User: A tyrosine sits on a strand of my target, a Tudor domain-containing protein from Bacillales, offering a binder both an aromatic face and a hydroxyl. How does this nanobody meet it?

Target: MRTVFLHLHDSGQANWNNVYFDFERIPVVGEYVGIKSDGDWYKVEMVVHTPFSKGMCAEVYAVKVDSQKEVKKKLDTAKSGVSFQ

Starting nanobody: QVQLVESGGGLVQPGGSLRLSCAASGFTFNQALMNWYRQVPGQGLEWVTSIAPGGTTNYADSVKGRFTVSRDNPKSTVSLQMNSLKPEDTGVYYCMAETPSFRVEEHWGQGTQVTVSS

Modelled complex:
């Protein structure tokens, strides 16, 4: 497990929810993270690797998204034959 | 007000064991990344170990396999079990909390003395 400092926010808002969370690996830009099994998805916008830190290894910035809309958007892109965004 | 109070330090012979405790108040303990640091005579402040809210632990190479960090979130305490103590482990041990905000905030205890000597 690796400890990551998550910076979670709503789109267009400066109201950050900052929380330490353990992951099997550091999330990458464009992936989705969830912190509860029945909770919201957050799309990773930025990853800052912190090799100098002792208790964590990265800071991850992610924006809240509607998971159903995100899945539909990717499915519609695949059907049209264009590359994933 | 944030408060961290270390206890359990003392004099012990080489090869002995001690268990340090840190009682925390004034912040949301289960969200904090907890640390132990030590000030060794003639050296700077040295990071010893950390334990994340999710339970992930990290250790300095000099203590790995001899020291074990643990936390008790309901009691707002972090503990450091120190086994196979060496004279080089002598120093003042500090509990430090990293609390999540827009920036990480550091809170320090006053320290507890550990002396490993014949």

Advisor: The structures here are modelled, so every effect on binding is a prediction too. Numbering runs sequentially along each chain, not by an antibody scheme.

That tyrosine, target Y20, lies against binder L33 (CDR1), P53 (CDR2) and P100 (CDR3). CDR2 also reaches target T3 and D22, CDR3 reaches target F5, W16 and N18, and framework W47 rests on target K54. Each trial mutates the template, meaning the best design so far.

User: What happens with L33→F, E98→D and S101→Y?

Advisor: The modelled interface deteriorates sharply. In the template, L33 touches target Y20 and G55, E98 grazes Y20, and S101 makes a backbone hydrogen bond to N18. The variant has no reliable placement, so crowding by the new rings is only a guess.

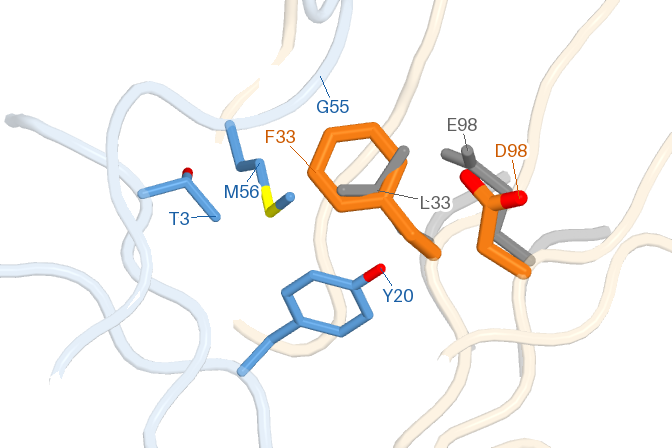
L33→F and E98→D near target Y20 and G55, with old side chains gray, new ones orange and target residues blue. Only one of the repeated predictions is pictured each time, with dashes for its possible hydrogen bonds; some don't hold up in repeat predictions, and the text doesn't count them.

User: And F102→P, R103→Y and V104→H in CDR3?

Advisor: Predicted affinity is higher, and this becomes the template. Position 102 gives up target W16, H104 takes over valine's contact with F5, and Y103, like the arginine, finds no lasting partner. Binder E98 now leans on target Y20, while P100 settles against N18 and bonds to it through the backbone, replacing S101's backbone bond. Proline may favor a better-fitting loop shape, though no mutation is isolated.

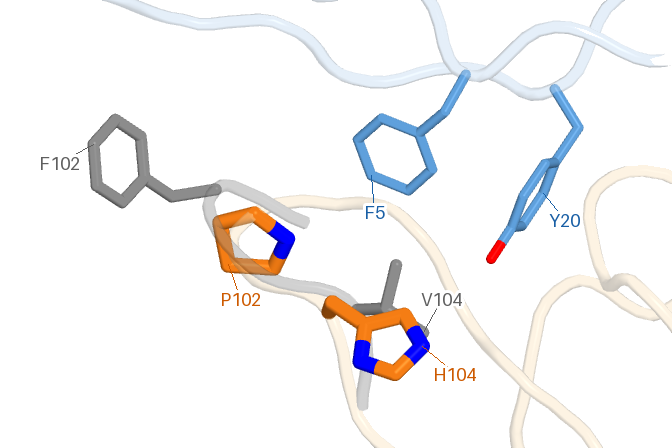
F102→P and V104→H near target F5 and Y20, with the old binder laid onto the new pose.

User: What about P100→L, P102→N and H104→F?

Advisor: They are predicted to be strongly deleterious, and no dependable pose emerges. Binder P100 had nestled among target F5, N18, V19 and Y20, with P102 brushing N18 and H104 against F5. Losing both prolines plausibly loosens the loop.

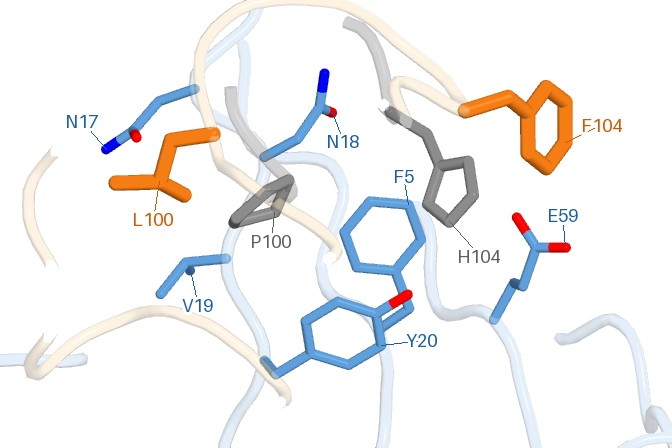
P100→L and H104→F beside target F5, N18, V19 and Y20.

User: How do T56→V and S101→E fare?

Advisor: The pair is inferior by the score. Valine resembles threonine without its hydroxyl: it touches target M1 and D22 but loses the hydrogen bonds to D22. E101 keeps serine's bond to the target N18 backbone but drops the one to N17. Either polar loss could matter.

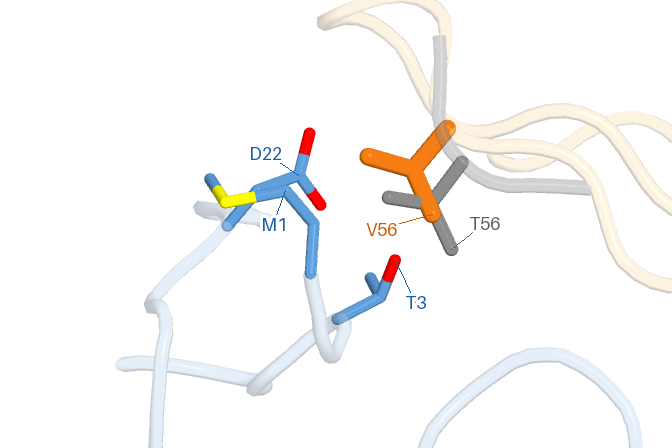
T56→V beside target M1, T3 and D22.

User: Next, A52→S and T99→V?

Advisor: The modelled interface improves, and both mutations join the template. S52 keeps alanine's contact with target T3 and adds a hydrogen bond to D22, whose carboxylate suits a small donor. That is the likelier explanation, since position 99 has no persistent target contact before or after, but V99 could act indirectly.

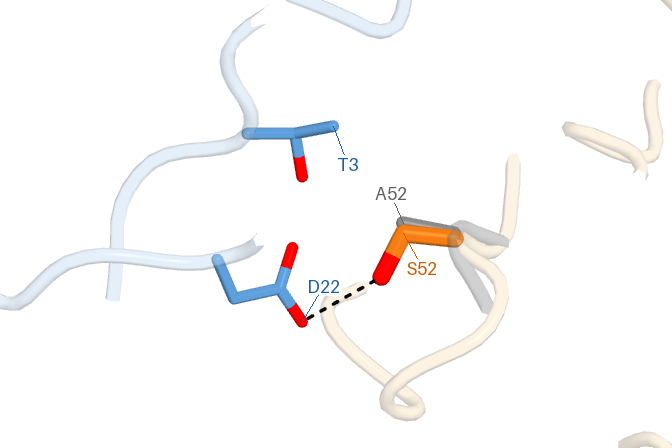
A52→S beside target T3 and D22.

User: What do S50→Y and N58→Q do?

Advisor: They are expected to reduce affinity greatly. Both original CDR2 residues only skim the target's K54–G55 loop. Larger side chains may not fit there, though the variant's placement is too uncertain to tell.

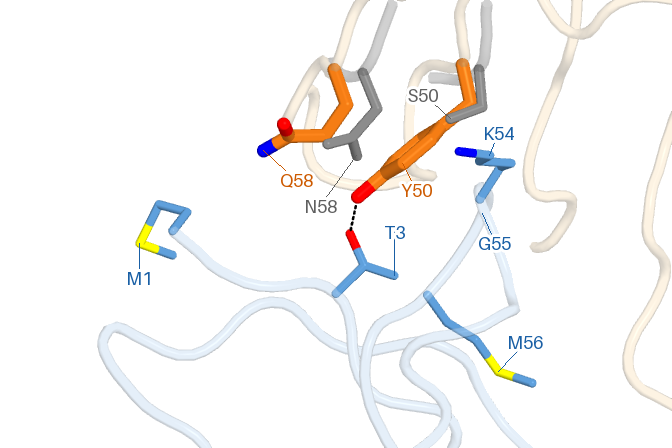
S50→Y and N58→Q near target K54, G55 and M56.

User: And T56→V with H104→P?

Advisor: Predicted affinity is far lower, with no trustworthy pose. In this template, T56 touches target M1 and bonds to D22, while H104 lies against F5 and bonds to Y20. Neither replacement side chain can hydrogen-bond, which may weaken both patches.

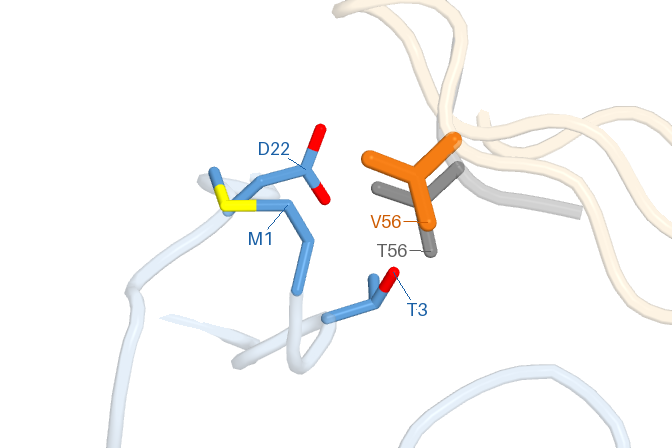
T56→V near target M1, T3 and D22.

User: What about S50→Q and G54→Y?

Advisor: This variant is much inferior by the score and cannot be placed with confidence. Binder S50 had only grazed target K54 and G55, and binder G54 target D22. Light contact need not mean spare room, and glycine may permit a turn that tyrosine resists.

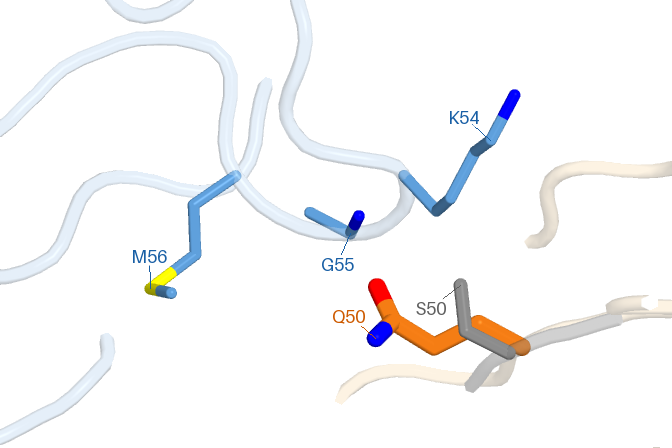
S50→Q near target K54, G55 and M56.

User: How about N58→E and E98→V?

Advisor: The combination is predicted to be deleterious. E58 turns a faint contact into a hydrogen bond to the target G55 backbone, and V98 still rests on Y20. Binder Y103 also gains target F5, H7 and a bond to E59. However, binder P100 and S101 lose their bonds to target N18, which may outweigh those gains.

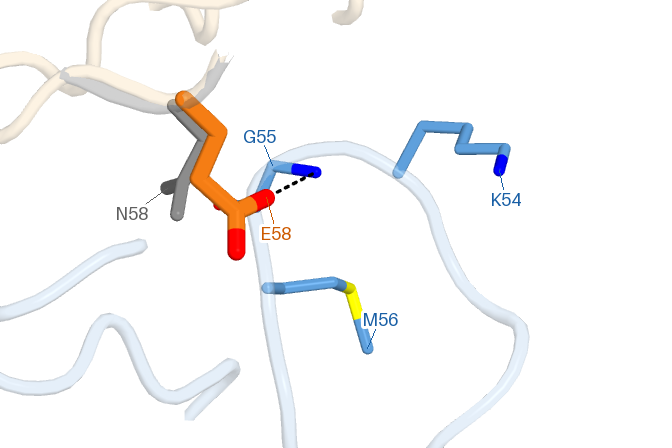
N58→E beside target K54, G55 and M56.

User: And P53→L, S101→I and P102→G?

Advisor: The modelled interface deteriorates badly, leaving no credible pose. P53 had lain against target Y20, S101 had bonded to the N18 backbone, and P102 had brushed N18. Removing a hydroxyl and freeing two loops from their prolines could each contribute.

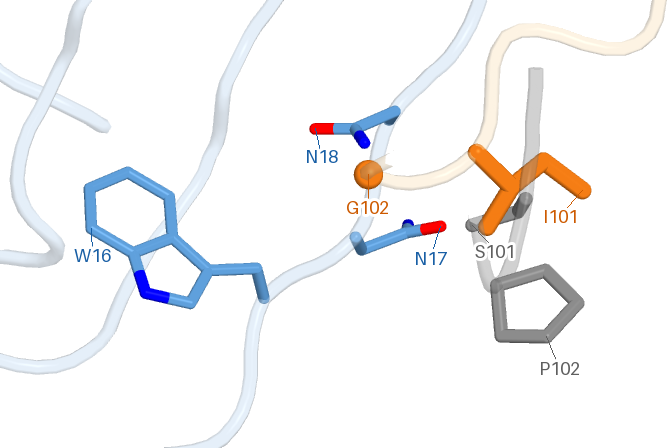
S101→I and P102→G near target W16, N17 and N18, with the variant laid onto the template's pose.

User: What comes of G54→L, T56→S and P100→L?

Advisor: Predicted affinity falls steeply, and the pose is unresolved. Serine keeps a hydroxyl that could reach target D22, but leucines replace both the glycine near D22 and the proline seated between target F5 and Y20. Altered loop shapes are a plausible cause.

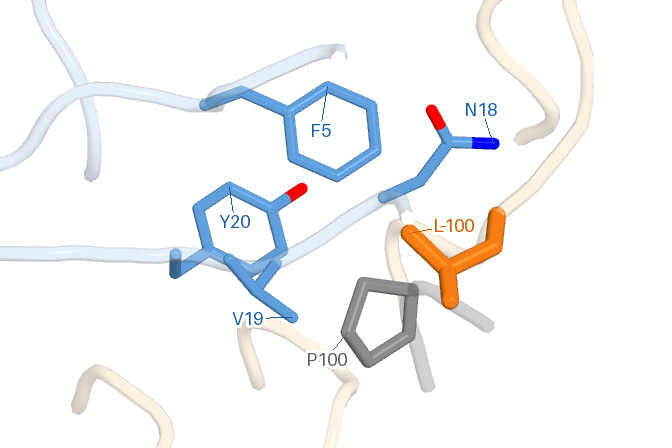
P100→L among target F5, N18, V19 and Y20.

User: What about N58→D and E98→D?

Advisor: These are expected to enhance affinity, and both carry forward. D98 keeps glutamate's contact with target Y20 and adds a hydrogen bond, perhaps because the shorter side chain positions its carboxylate better. D58 merely skims target G55. Binder Y103 gains contact with target F5 and H7, while S101 loses its bond to the N18 backbone. E98→D also appeared in the first trial, so its partners or the template apparently matter.

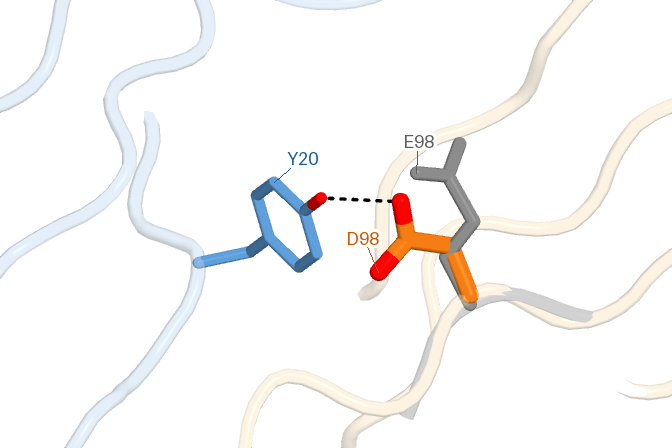
E98→D beside target Y20.

User: And L33→F with D58→L?

Advisor: Predicted affinity is lower, and the nanobody adopts a different pose. L33 had touched target Y20 and G55, whereas F33 meets F5, H7, W16 and N18. Position 58 shifts from near target G55 to near H7. The ring may be too bulky for leucine's place, although L58 could also drive the move.

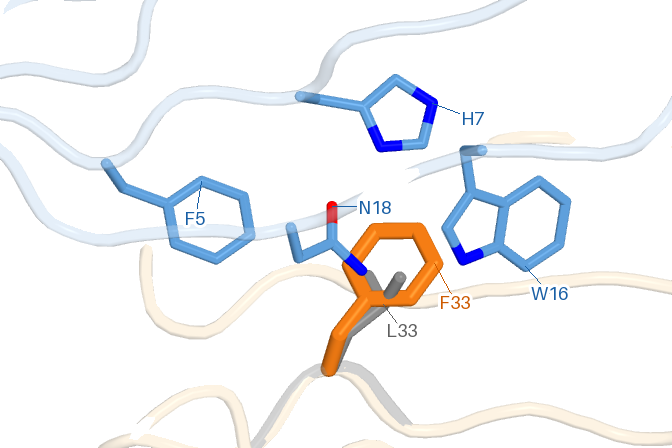
L33→F with target F5, H7, W16 and N18, the old binder laid onto the new pose.

User: How do L33→I, Y103→G and H104→V fare?

Advisor: They are predicted to be highly deleterious. I33 keeps target Y20 but loses G55. G103 only grazes target N18, abandoning tyrosine's contacts with F5 and H7 and its bond to E59. V104 retains target F5 but loses M56 and the bond to Y20. The smaller side chains probably leave this patch poorly covered.

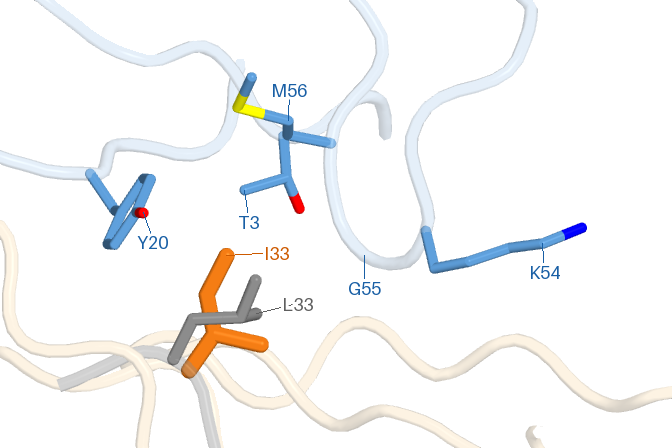
L33→I near target Y20, G55 and M56.

User: What about S101→Y, Y103→N and H104→F?

Advisor: The modelled interface deteriorates greatly. Y101 reaches target N17 where serine had brushed N18, but N103 holds no stable contact. F104 keeps target F5 while losing M56 and the Y20 bond, suggesting that a ring alone cannot replace histidine. Binder P100 also loses target V19, and P102 its backbone bond to N18.

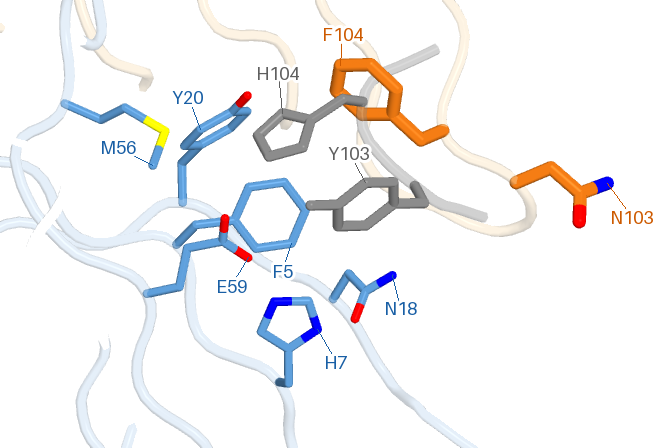
H104→F and Y103→N near target F5, H7, Y20 and E59.

User: And T56→V, D98→E and H104→P?

Advisor: The variant is far inferior by the score, with no convincing placement. These mutations alter the binder residues bonding to target Y20, D98 and H104, and remove T56's hydroxyl at target D22. Disrupting those links together probably explains the drop.

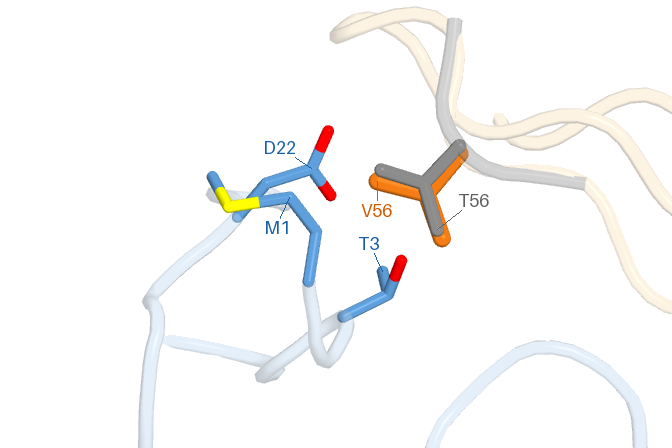
T56→V near target M1, T3 and D22, with the variant laid onto the template's pose.

User: What do S50→G and G55→Y do?

Advisor: They are expected to reduce affinity. G50 loses serine's faint contact with target K54 and G55, while binder Y55 only brushes target D22, as the glycine did. These small contact changes don't explain the result.

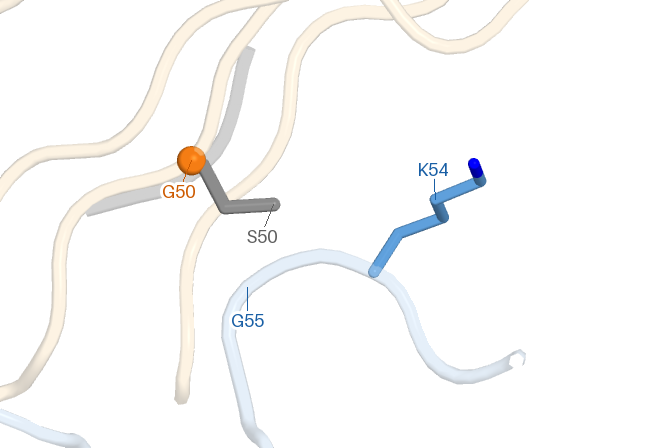
S50→G near target K54 and G55.

User: Which design is best overall, and what does this target want?

Advisor: The template established by N58→D and E98→D is best. It also carries A52→S, T99→V, F102→P, R103→Y and V104→H. It is far superior to the start by the score, and its interface is modelled with confidence.

Final nanobody: QVQLVESGGGLVQPGGSLRLSCAASGFTFNQALMNWYRQVPGQGLEWVTSISPGGTTDYADSVKGRFTVSRDNPKSTVSLQMNSLKPEDTGVYYCMADVPSPYHEEHWGQGTQVTVSS

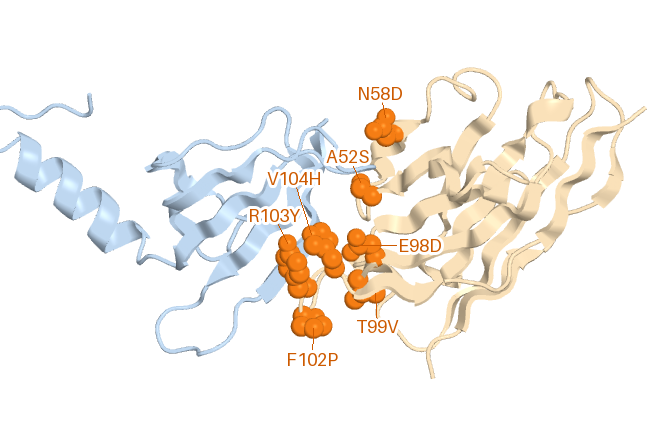
The whole final complex, with the target pale blue, the binder pale orange and side chains that differ from the start as orange spheres.

The predictions favor surrounding target Y20 with compact nonpolar residues, binder L33, P53 and P100, and giving it hydrogen-bond partners, D98 and H104. At target D22 they favor small hydroxyl side chains, binder S52 and T56. Across target F5 and H7 they favor polar rings, with binder Y103 also bonding to target E59 and H104 touching M56. Binder P102 offers its backbone to target N18, and W47 covers target K54.

They disfavor extra bulk at binder positions 33, 50 and 54, replacing the loop prolines, and stripping the polar groups from 56, 103 and 104. Because the mutations come in groups, these preferences for individual positions remain inferences.